# Variants of an antibody Fv against a GNAT family N-acetyltransferase

The target was a GNAT family N-acetyltransferase from Actinomycetes.

Target sequence, possibly a single domain: MSLPDLPATFRQPEPSDRPWWWRLVDVLGVEVAVSAEYADQRFASQGDAESWVGEVWRELADQGVDSVTLFEHDREVYGPMSLRA

Starting Fv, numbered sequentially along each chain: VH: QVQLVESGGGVVRPGRSLRLSCAASGFTISSYSMNWVRQAPGKGLEWVAYIFGILGMRYYRDSVKGRFTISRDDSKNTLYLQMNSLRTEDTAVYYCARQGIKSYSGRYLPAGLDVWGLGTTVTVSS VL: DIVMTQSPLSLSVTPGEPASISCRSSQSVQDSDGINHLDWYLQKPGHSPQLLIYLGSNRYSGVPDRFSGSGSGTEYTLKISRVEAEDVGVYYCMQNLKTPYTFGQGTKLEIK

Backbone model:
């Protein structure tokens, strides 16, 4: 008995994983580290993500975010979209 | 009551432009996702574009991207669709439609296209 | 793009009898919190579409309780428990989980 069973090599998606998120960048296109309340936000649907950014965009801008890009997992959906008026 | 009224349709030749308008009453359009949906003669419904939120976040179906621009004038409570480089395939009735919102445990979910206009007809023919 | 496929594409129903329309999506339209982003619309002859069912199973205001929606993941069903003459038209499912939003091809319902 020389070969043990190998663990699965494919990551299984978690049923509760929230795949939608925003990349937050400054005027130079560098990702911005925002305060914990706004950091690392994940959403269950595209509509949730869009509603959230519509609610908090001023706070993000106040912390130096210039533009946002929407992702589903690693797929770029749209953006960058400016937070400037 | 809540109402959407489209205008600006017409008959044009390929390569020309048209601007559609959708006047909203009974609600504030900047508070909702506003959509354009079209229906070619004898065919099904096809989503075209939306604009949503105070930031005016926008998305277009691939076949109109770069040619159509969705916009709104919040002071007139009016949605627009600027259609450039029109093709015969763009011939359709164009509806504006509001996406409803359902409150769900402190979240706001998109809840279907709950208000529709009567549509305006665009015919692109040589 | 998520492709929505309806069946049947046409049906003819005796008044008072039930009807069932299915909608299959090419990928799940259920979000990671278990919410189904699937709507049903009716377009009566000569009219704009009207919302019947949203988020899989929620009846829109003013829609009779003979209409019901069910399903999850990739398979959804609209049922009419007793078809009436006013139910004639074309029924569409639509997903709004993610852009582009996509409709099924439509199911024409007629009275026999």
């Amino acid at each position: 008995m020389s070969l043990p069973d190998l663990p699965a090599t494919f990551r299984q998606p978690e049923p509760s994983d929230r795949p939608w998120w925003w990349r937050l960048v400054d005027v130079l296109g560098v990702e911005v580290a925002v305060s914990a309340e706004y950091a690392d936000q994940r959403f269950a649907s595209q509509g949730d993500a869009e509603s959230w950014v519509g609610e908090v965009w001023r706070e993000l801008a106040d912390q130096g975010v210039d533009s946002v890009t929407l992702f589903e997992h690693d797929r770029e959906v749209y953006g960058p979209m400016s937070l400037r008026a | 009551q809540v109402q959407l009224v489209e205008s600006g349709g017409g008959v044009v030749r390929p390569g020309r432009s048209l601007r559609l308008s959708c006047a909203a009453s009974g609600f504030t359009i900047s508070s909702y996702s506003m959509n354009w949906v079209r229906q070619a003669p004898g065919k099904g419904l096809e989503w075209v574009a939306y604009i949503f939120g105070i930031l005016g976040m926008r998305y277009y179906r691939d076949s109109v991207k770069g040619r159509f621009t969705i916009s709104r004038d919040d002071s007139k409570n009016t949605l627009y669709l600027q259609m450039n480089s029109l093709r015969t395939e763009d011939t359709a009735v164009y509806y504006c439609a509001r996406q409803g919102i359902k409150s769900y445990s402190g979240r706001y979910l998109p809840a279907g296209l709950d208000v529709w206009g009567l549509g305006t007809t665009v015919t692109v023919s040589s | 793009d998520i492709v929505m496929t309806q069946s049947p594409l046409s049906l003819s129903v005796t008044p008072g009898e039930p009807a069932s329309i299915s909608c299959r999506s090419s990928q799940s339209v259920q979000d990671s919190d278990g919410i189904n982003h699937l709507d049903w619309y009716l377009q009566k002859p000569g009219h704009s579409p009207q919302l019947l069912i949203y988020l899989g199973s929620n009846r829109y205001s003013g829609v009779p309780d003979r209409f019901s929606g069910s399903g999850s993941g990739t398979e959804y069903t609209l049922k009419i428990s007793r078809v009436e003459a006013e139910d004639v038209g074309v029924y569409y499912c639509m997903q709004n989980l993610k852009t582009p939003y996509t409709f099924g091809q439509g199911t024409k319902l007629e009275i026999k």

All structures and binding outcomes described here were predicted by computation, and none was measured in an assay.

## The VH loops CDR-H2 and CDR-H3

The first trial combined VH p.Met57Leu with VH p.Tyr108His, and predicted affinity was higher than for the starting design. VH Met57 had rested against target Trp22, Val53 and Met81, whereas the branched leucine lay against Glu50, Tyr78 and Met81, and neighbouring VH Leu55 took up the contact with Val53. VH His108, like the tyrosine, only grazed target Asp48 and Ser51, but also approached Glu55. Neither mutation could be credited alone. Both were carried forward in the reference, the running best against which each trial was compared.

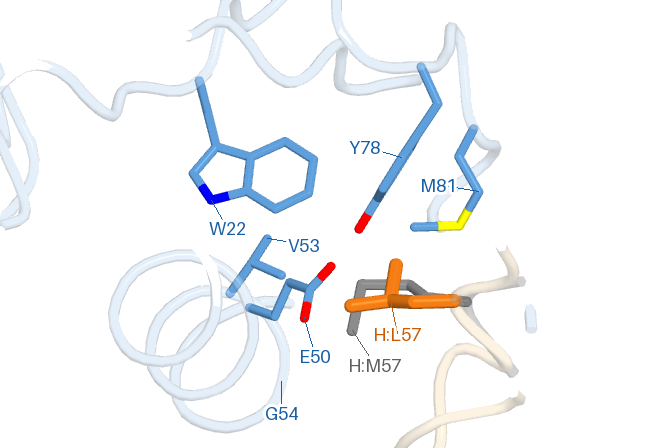
VH p.Met57Leu among target Trp22, Glu50, Val53, Tyr78 and Met81, with the old side chain gray, the new one orange and target residues blue. Throughout, dashed lines are the polar contacts of just the one model drawn; the text counts only contacts that most of the models share.

Introducing VH p.Arg58Gln, p.Ser105Gly, p.His108Tyr and p.Leu109Tyr together gave lower predicted affinity. VH position 58 remained marginal to target Tyr78, position 105 still had no stable partner, and position 109 lost its faint contact with target Asp48. The restored VH Tyr108 lay against target Ser51 and hydrogen-bonded to Glu55, so the contacts did not readily explain the decline.

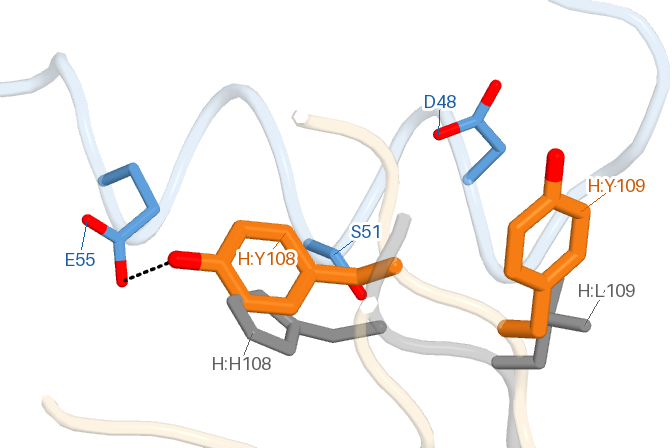
VH p.His108Tyr and p.Leu109Tyr beside target Asp48, Ser51 and Glu55.

## The VL contacts with target Arg18, Ala44 and Gln46

With VL p.Asp33Met, predicted affinity was much lower. Methionine preserved the packing against target Ala44 but could not replace the aspartate's salt bridge to Arg18. Since this was the only mutation, the loss of that charge pair was the likely cause.

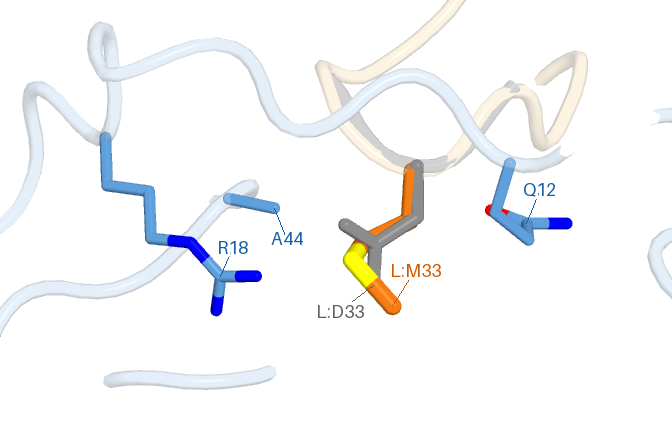
VL p.Asp33Met near target Gln12, Arg18 and Ala44, with the old binder superimposed on the new pose.

The pair VL p.Asp31Thr and p.Thr99Asn lowered predicted affinity sharply. In the reference, VL Asp31 touched target Ala44 and sat near the like charge of Asp48, while VL Thr99 hydrogen-bonded to target Gln46 through both backbone and side chain. The variant could not be placed reliably on the target, so disruption at Gln46 remained only a possibility.

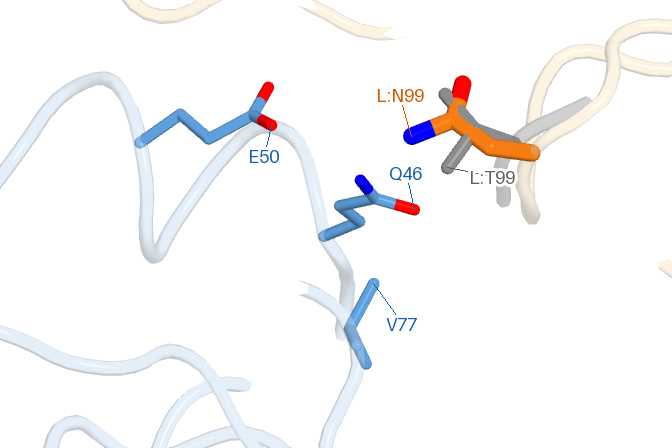
VL p.Thr99Asn near target Gln46, Glu50 and Val77, with the variant superimposed on the reference pose.

## VH position 55, CDR-H3 and CDR-L1

Predicted affinity was lower after VH p.Leu55Tyr. Leucine had occupied a hydrophobic patch formed by target Val53, Trp57, Met81 and Leu83. Tyrosine kept Trp57 and Leu83 and reached along the target's C-terminal residues, hydrogen-bonding to the backbone of Leu83, Arg84 and Ala85. However, VH Tyr50 lost its hydrogen bond to target Gln46, and VH Leu57 left target Glu50. The new bonds apparently did not repay the cost of accommodating the larger ring.

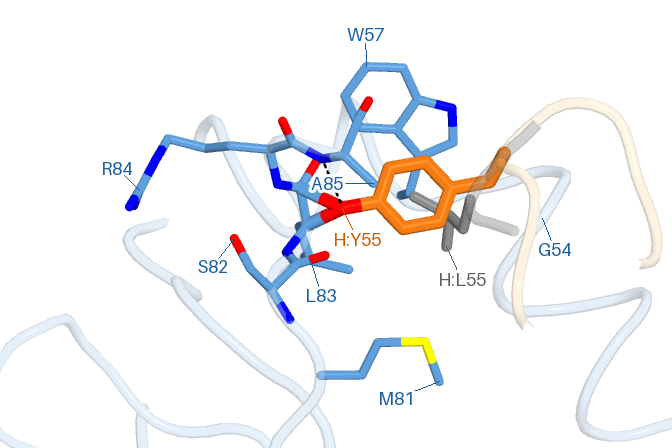
VH p.Leu55Tyr with target Trp57 and the stretch from Met81 to Ala85.

A trial joining VH p.Leu55Phe, p.Arg107Gly and p.Leu109Gly with VL p.Asp31Trp yielded much lower predicted affinity. The glycines removed the side chains that had formed a salt bridge (VH Arg107) and a glancing contact (VH Leu109) with target Asp48. The aromatic residues added bulk at positions that had faced the target's hydrophobic patch and Ala44. No dependable model of the complex emerged, and the individual effects could not be separated.

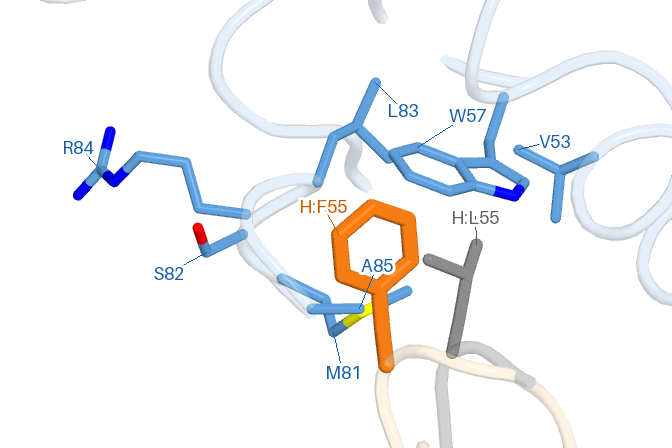
VH p.Leu55Phe near target Val53, Trp57, Met81 and Leu83, with the variant superimposed on the reference pose.

## CDR-L1 beside target Ser45 and Asp17

The single mutation VL p.His37Tyr led to lower predicted affinity. Histidine had scarcely reached target Ser45, whereas tyrosine packed against it and formed a hydrogen bond. The binder shifted, however, separating VH Leu55 from target Met81, VL Asp33 from target Ala44 and VL Leu97 from target Ser45. These dispersed losses probably outweighed the local gain.

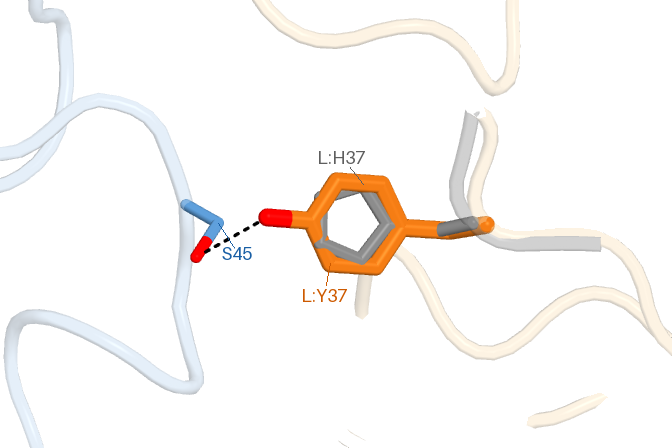
VL p.His37Tyr beside target Ser45.

With VL p.Ser32Gly, predicted affinity was much higher, and this variant became the reference. Serine had hydrogen-bonded to the backbone of target Asp17, while glycine only brushed Asp17 and Ala44. Elsewhere, VH Leu109 settled against target Asp48 and VL His37 against target Ser45. The like-charge approach to Asp48 passed from VL Asp31 to VL Asp33. Glycine's small size and backbone freedom may have let the surrounding loops seat more closely.

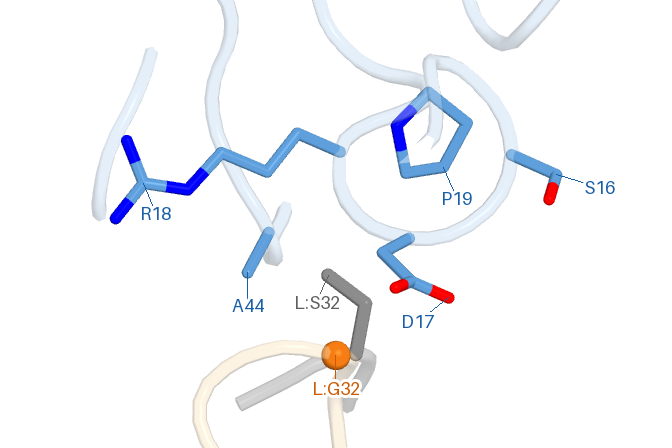
VL p.Ser32Gly near target Ser16, Asp17, Arg18, Pro19 and Ala44.

## The VH loops along the target helix

Together, VH p.Phe52Gly and p.Leu57Met produced much lower predicted affinity. Glycine abolished the packing of VH Phe52 against target Glu50, while methionine retained the leucine's target partners, by now Trp22, Glu50, Tyr78 and Met81. Hydrogen bonds appeared from VH Arg58 to target Tyr78 and from VH His108 to target Glu55, but VH Ile54 left target Gly54 and VL Leu97 lost its backbone bond to target Gln46. Removal of the ring seemed the likelier cause, although it was not isolated here.

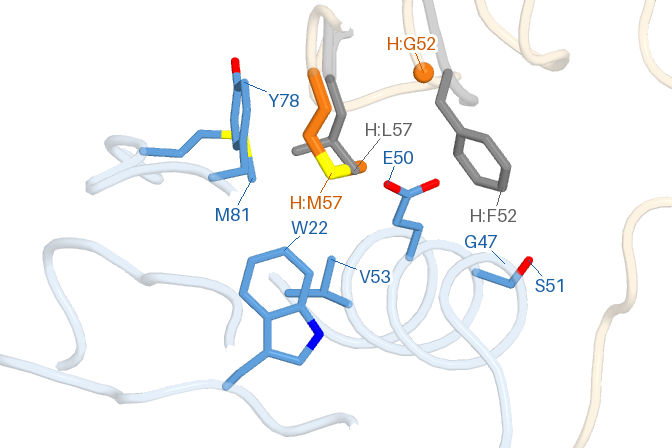
VH p.Leu57Met and p.Phe52Gly among target Trp22, Glu50, Ser51, Tyr78 and Met81.

VH p.Gly53Arg left predicted affinity essentially unchanged and was not retained. Glycine had made no persistent contact, and arginine added a hydrogen bond to target Ser51. VL Lys98 gained packing against target Glu72 while VH Leu55 lost it at target Gly54, suggesting a roughly even exchange.

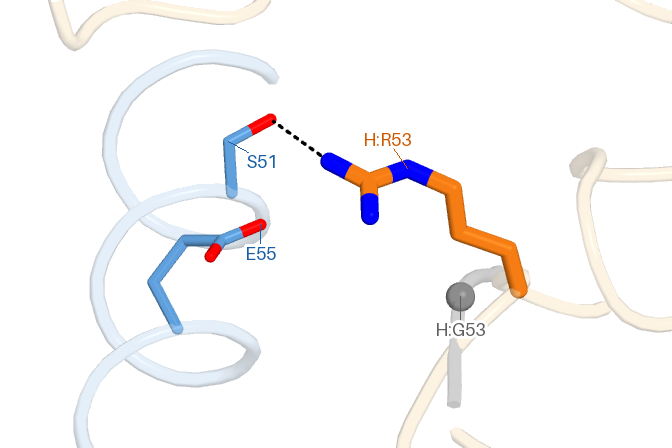
VH p.Gly53Arg beside target Ser51 and Glu55.

For VH p.Phe52Ser, predicted affinity was far lower. A small polar side chain replaced the ring that had lain against target Glu50, and the variant's binding arrangement was too uncertain to interpret. In this reference, the phenylalanine appeared to be an important support for CDR-H2.

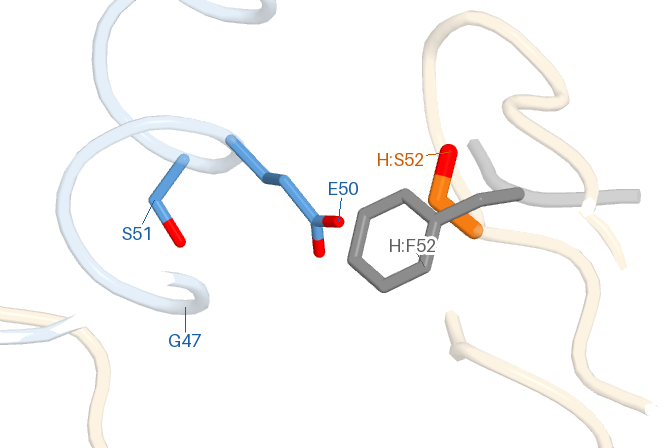
VH p.Phe52Ser near target Gly47, Glu50 and Ser51.

Combining VH p.Leu57Val with p.Pro110Val lowered predicted affinity greatly. The shorter VH Val57 no longer reached target Trp22, and VH Val110 only skimmed target Gly47, where proline had fitted closely. Packing of VH Leu109 with target Asp48 and VL His37 with target Ser45 also disappeared. Reduced reach, loss of proline's rigidity or both may have been responsible.

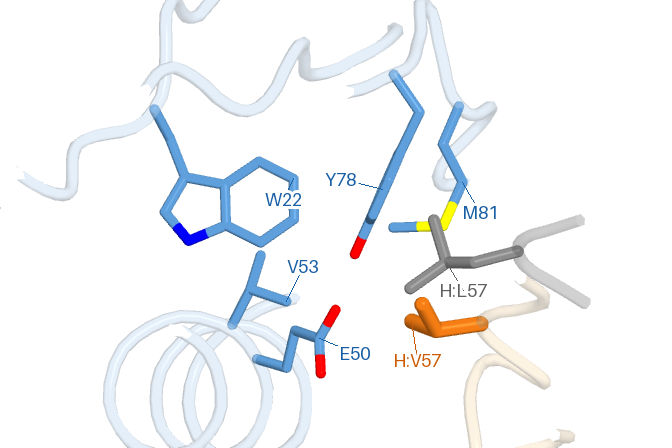
VH p.Leu57Val among target Trp22, Glu50, Val53, Tyr78 and Met81.

When VH p.Ser33Asn, p.Phe52Ser, p.Gly53Arg and p.Leu57Met were introduced together, predicted affinity was higher, and all four entered the reference. VH position 33 had no lasting contact before or after, VH Ser52 kept only a trace of the contact with target Glu50, and VH Met57 preserved the leucine's partners. VH Arg53 hydrogen-bonded to target Ser51 and now also formed a salt bridge with Glu55. VH His108 gained a hydrogen bond to that glutamate, as did the VH Arg58 backbone to target Tyr78.

Because VH Ser52 alone had been strongly unfavourable and VH Arg53 alone neutral, their effects seemed to depend on context. Removing the ring may have let arginine engage target Glu55, although the other two mutations could also have contributed.

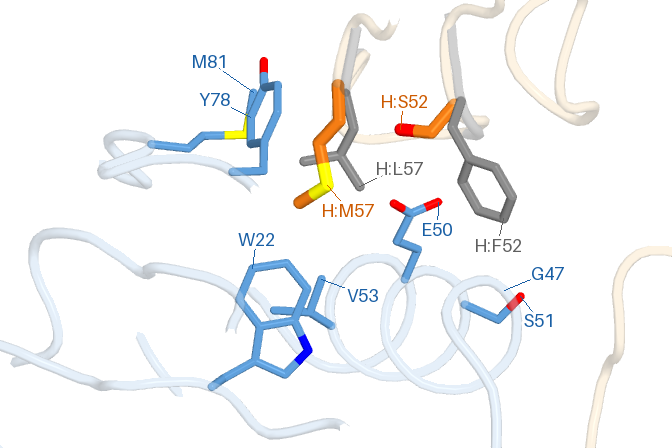
VH p.Leu57Met and p.Phe52Ser among target Trp22, Glu50, Ser51, Tyr78 and Met81.

## The loops facing target Gly47, Ala44 and Tyr78

Pairing VH p.Pro110Arg with VL p.Gly32Asn resulted in much lower predicted affinity. The proline had rested on target Gly47, and the glycine had lightly touched target Asp17 and Ala44. Both replacements were larger and might have crowded the interface, but no trustworthy pose was available to confirm this.

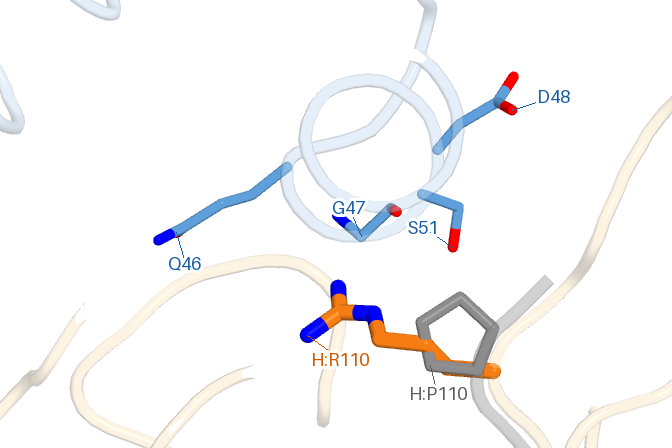
VH p.Pro110Arg near target Gln46, Gly47, Asp48 and Ser51, with the variant superimposed on the reference pose.

After VH p.Gly56Trp and VL p.Asp31Trp, predicted affinity was far lower. VH Gly56 had skirted target Tyr78 and Met81, and tryptophan kept only the slight contact with Tyr78. VL Trp31 extended the aspartate's packing from target Ala44 to Asp17 and Pro19. Meanwhile, VL Asp33 lost its salt bridge to target Arg18, VH Arg53 its hydrogen bond to target Ser51, and VH Leu55 its contact with target Gly54. The added bulk plausibly displaced more valuable interactions.

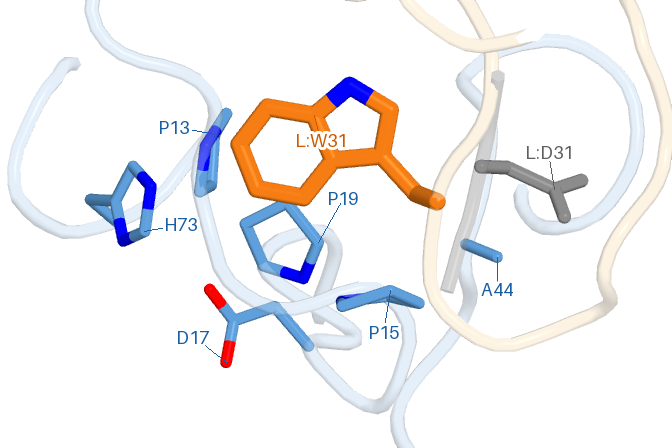
VL p.Asp31Trp near target Asp17, Pro19 and Ala44, with the old binder superimposed on the new pose.

## The interface as a whole

The best design of the series carried VH p.Ser33Asn, p.Phe52Ser, p.Gly53Arg and p.Tyr108His with VL p.Ser32Gly, VH position 57 having returned to methionine. Its predicted affinity was much higher than that of the starting design, and its interface was modelled with confidence.

Final Fv: VH: QVQLVESGGGVVRPGRSLRLSCAASGFTISSYNMNWVRQAPGKGLEWVAYISRILGMRYYRDSVKGRFTISRDDSKNTLYLQMNSLRTEDTAVYYCARQGIKSYSGRHLPAGLDVWGLGTTVTVSS VL: DIVMTQSPLSLSVTPGEPASISCRSSQSVQDGDGINHLDWYLQKPGHSPQLLIYLGSNRYSGVPDRFSGSGSGTEYTLKISRVEAEDVGVYYCMQNLKTPYTFGQGTKLEIK

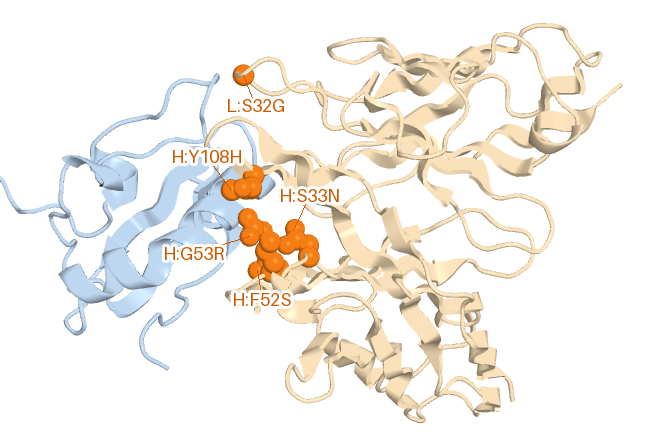
The final complex, with the target pale blue, the binder pale orange and side chains differing from the start shown as orange spheres.

The predictions favoured charge complementarity along the target's acidic helix, with VH Arg107 at Asp48 and VH Arg53, supported by VH His108, at Glu55. VH Tyr50 and Tyr59 supplied hydrogen bonds to target Glu50. The adjacent hydrophobic surface suited aliphatic residues: leucine at VH 55, and methionine or leucine at VH 57, long enough to reach target Trp22. Compact VH Pro110 covered target Gly47. In VL, the preferred arrangement placed Gly32 beside an acidic Asp33 paired with target Arg18, with Thr99 hydrogen-bonded to target Gln46 and Lys98 paired with target Glu72.

The predictions disfavoured removing the charge at VL 33, placing tyrosine at VH 55 or VL 37, and shrinking VH Phe52 without accompanying changes such as those in the final design. Combinations that replaced VH Pro110 or VL Asp31 also fared poorly. Overall, they favoured side chains that let both chains sit closely on the target over larger ones that gained a local contact at the expense of others.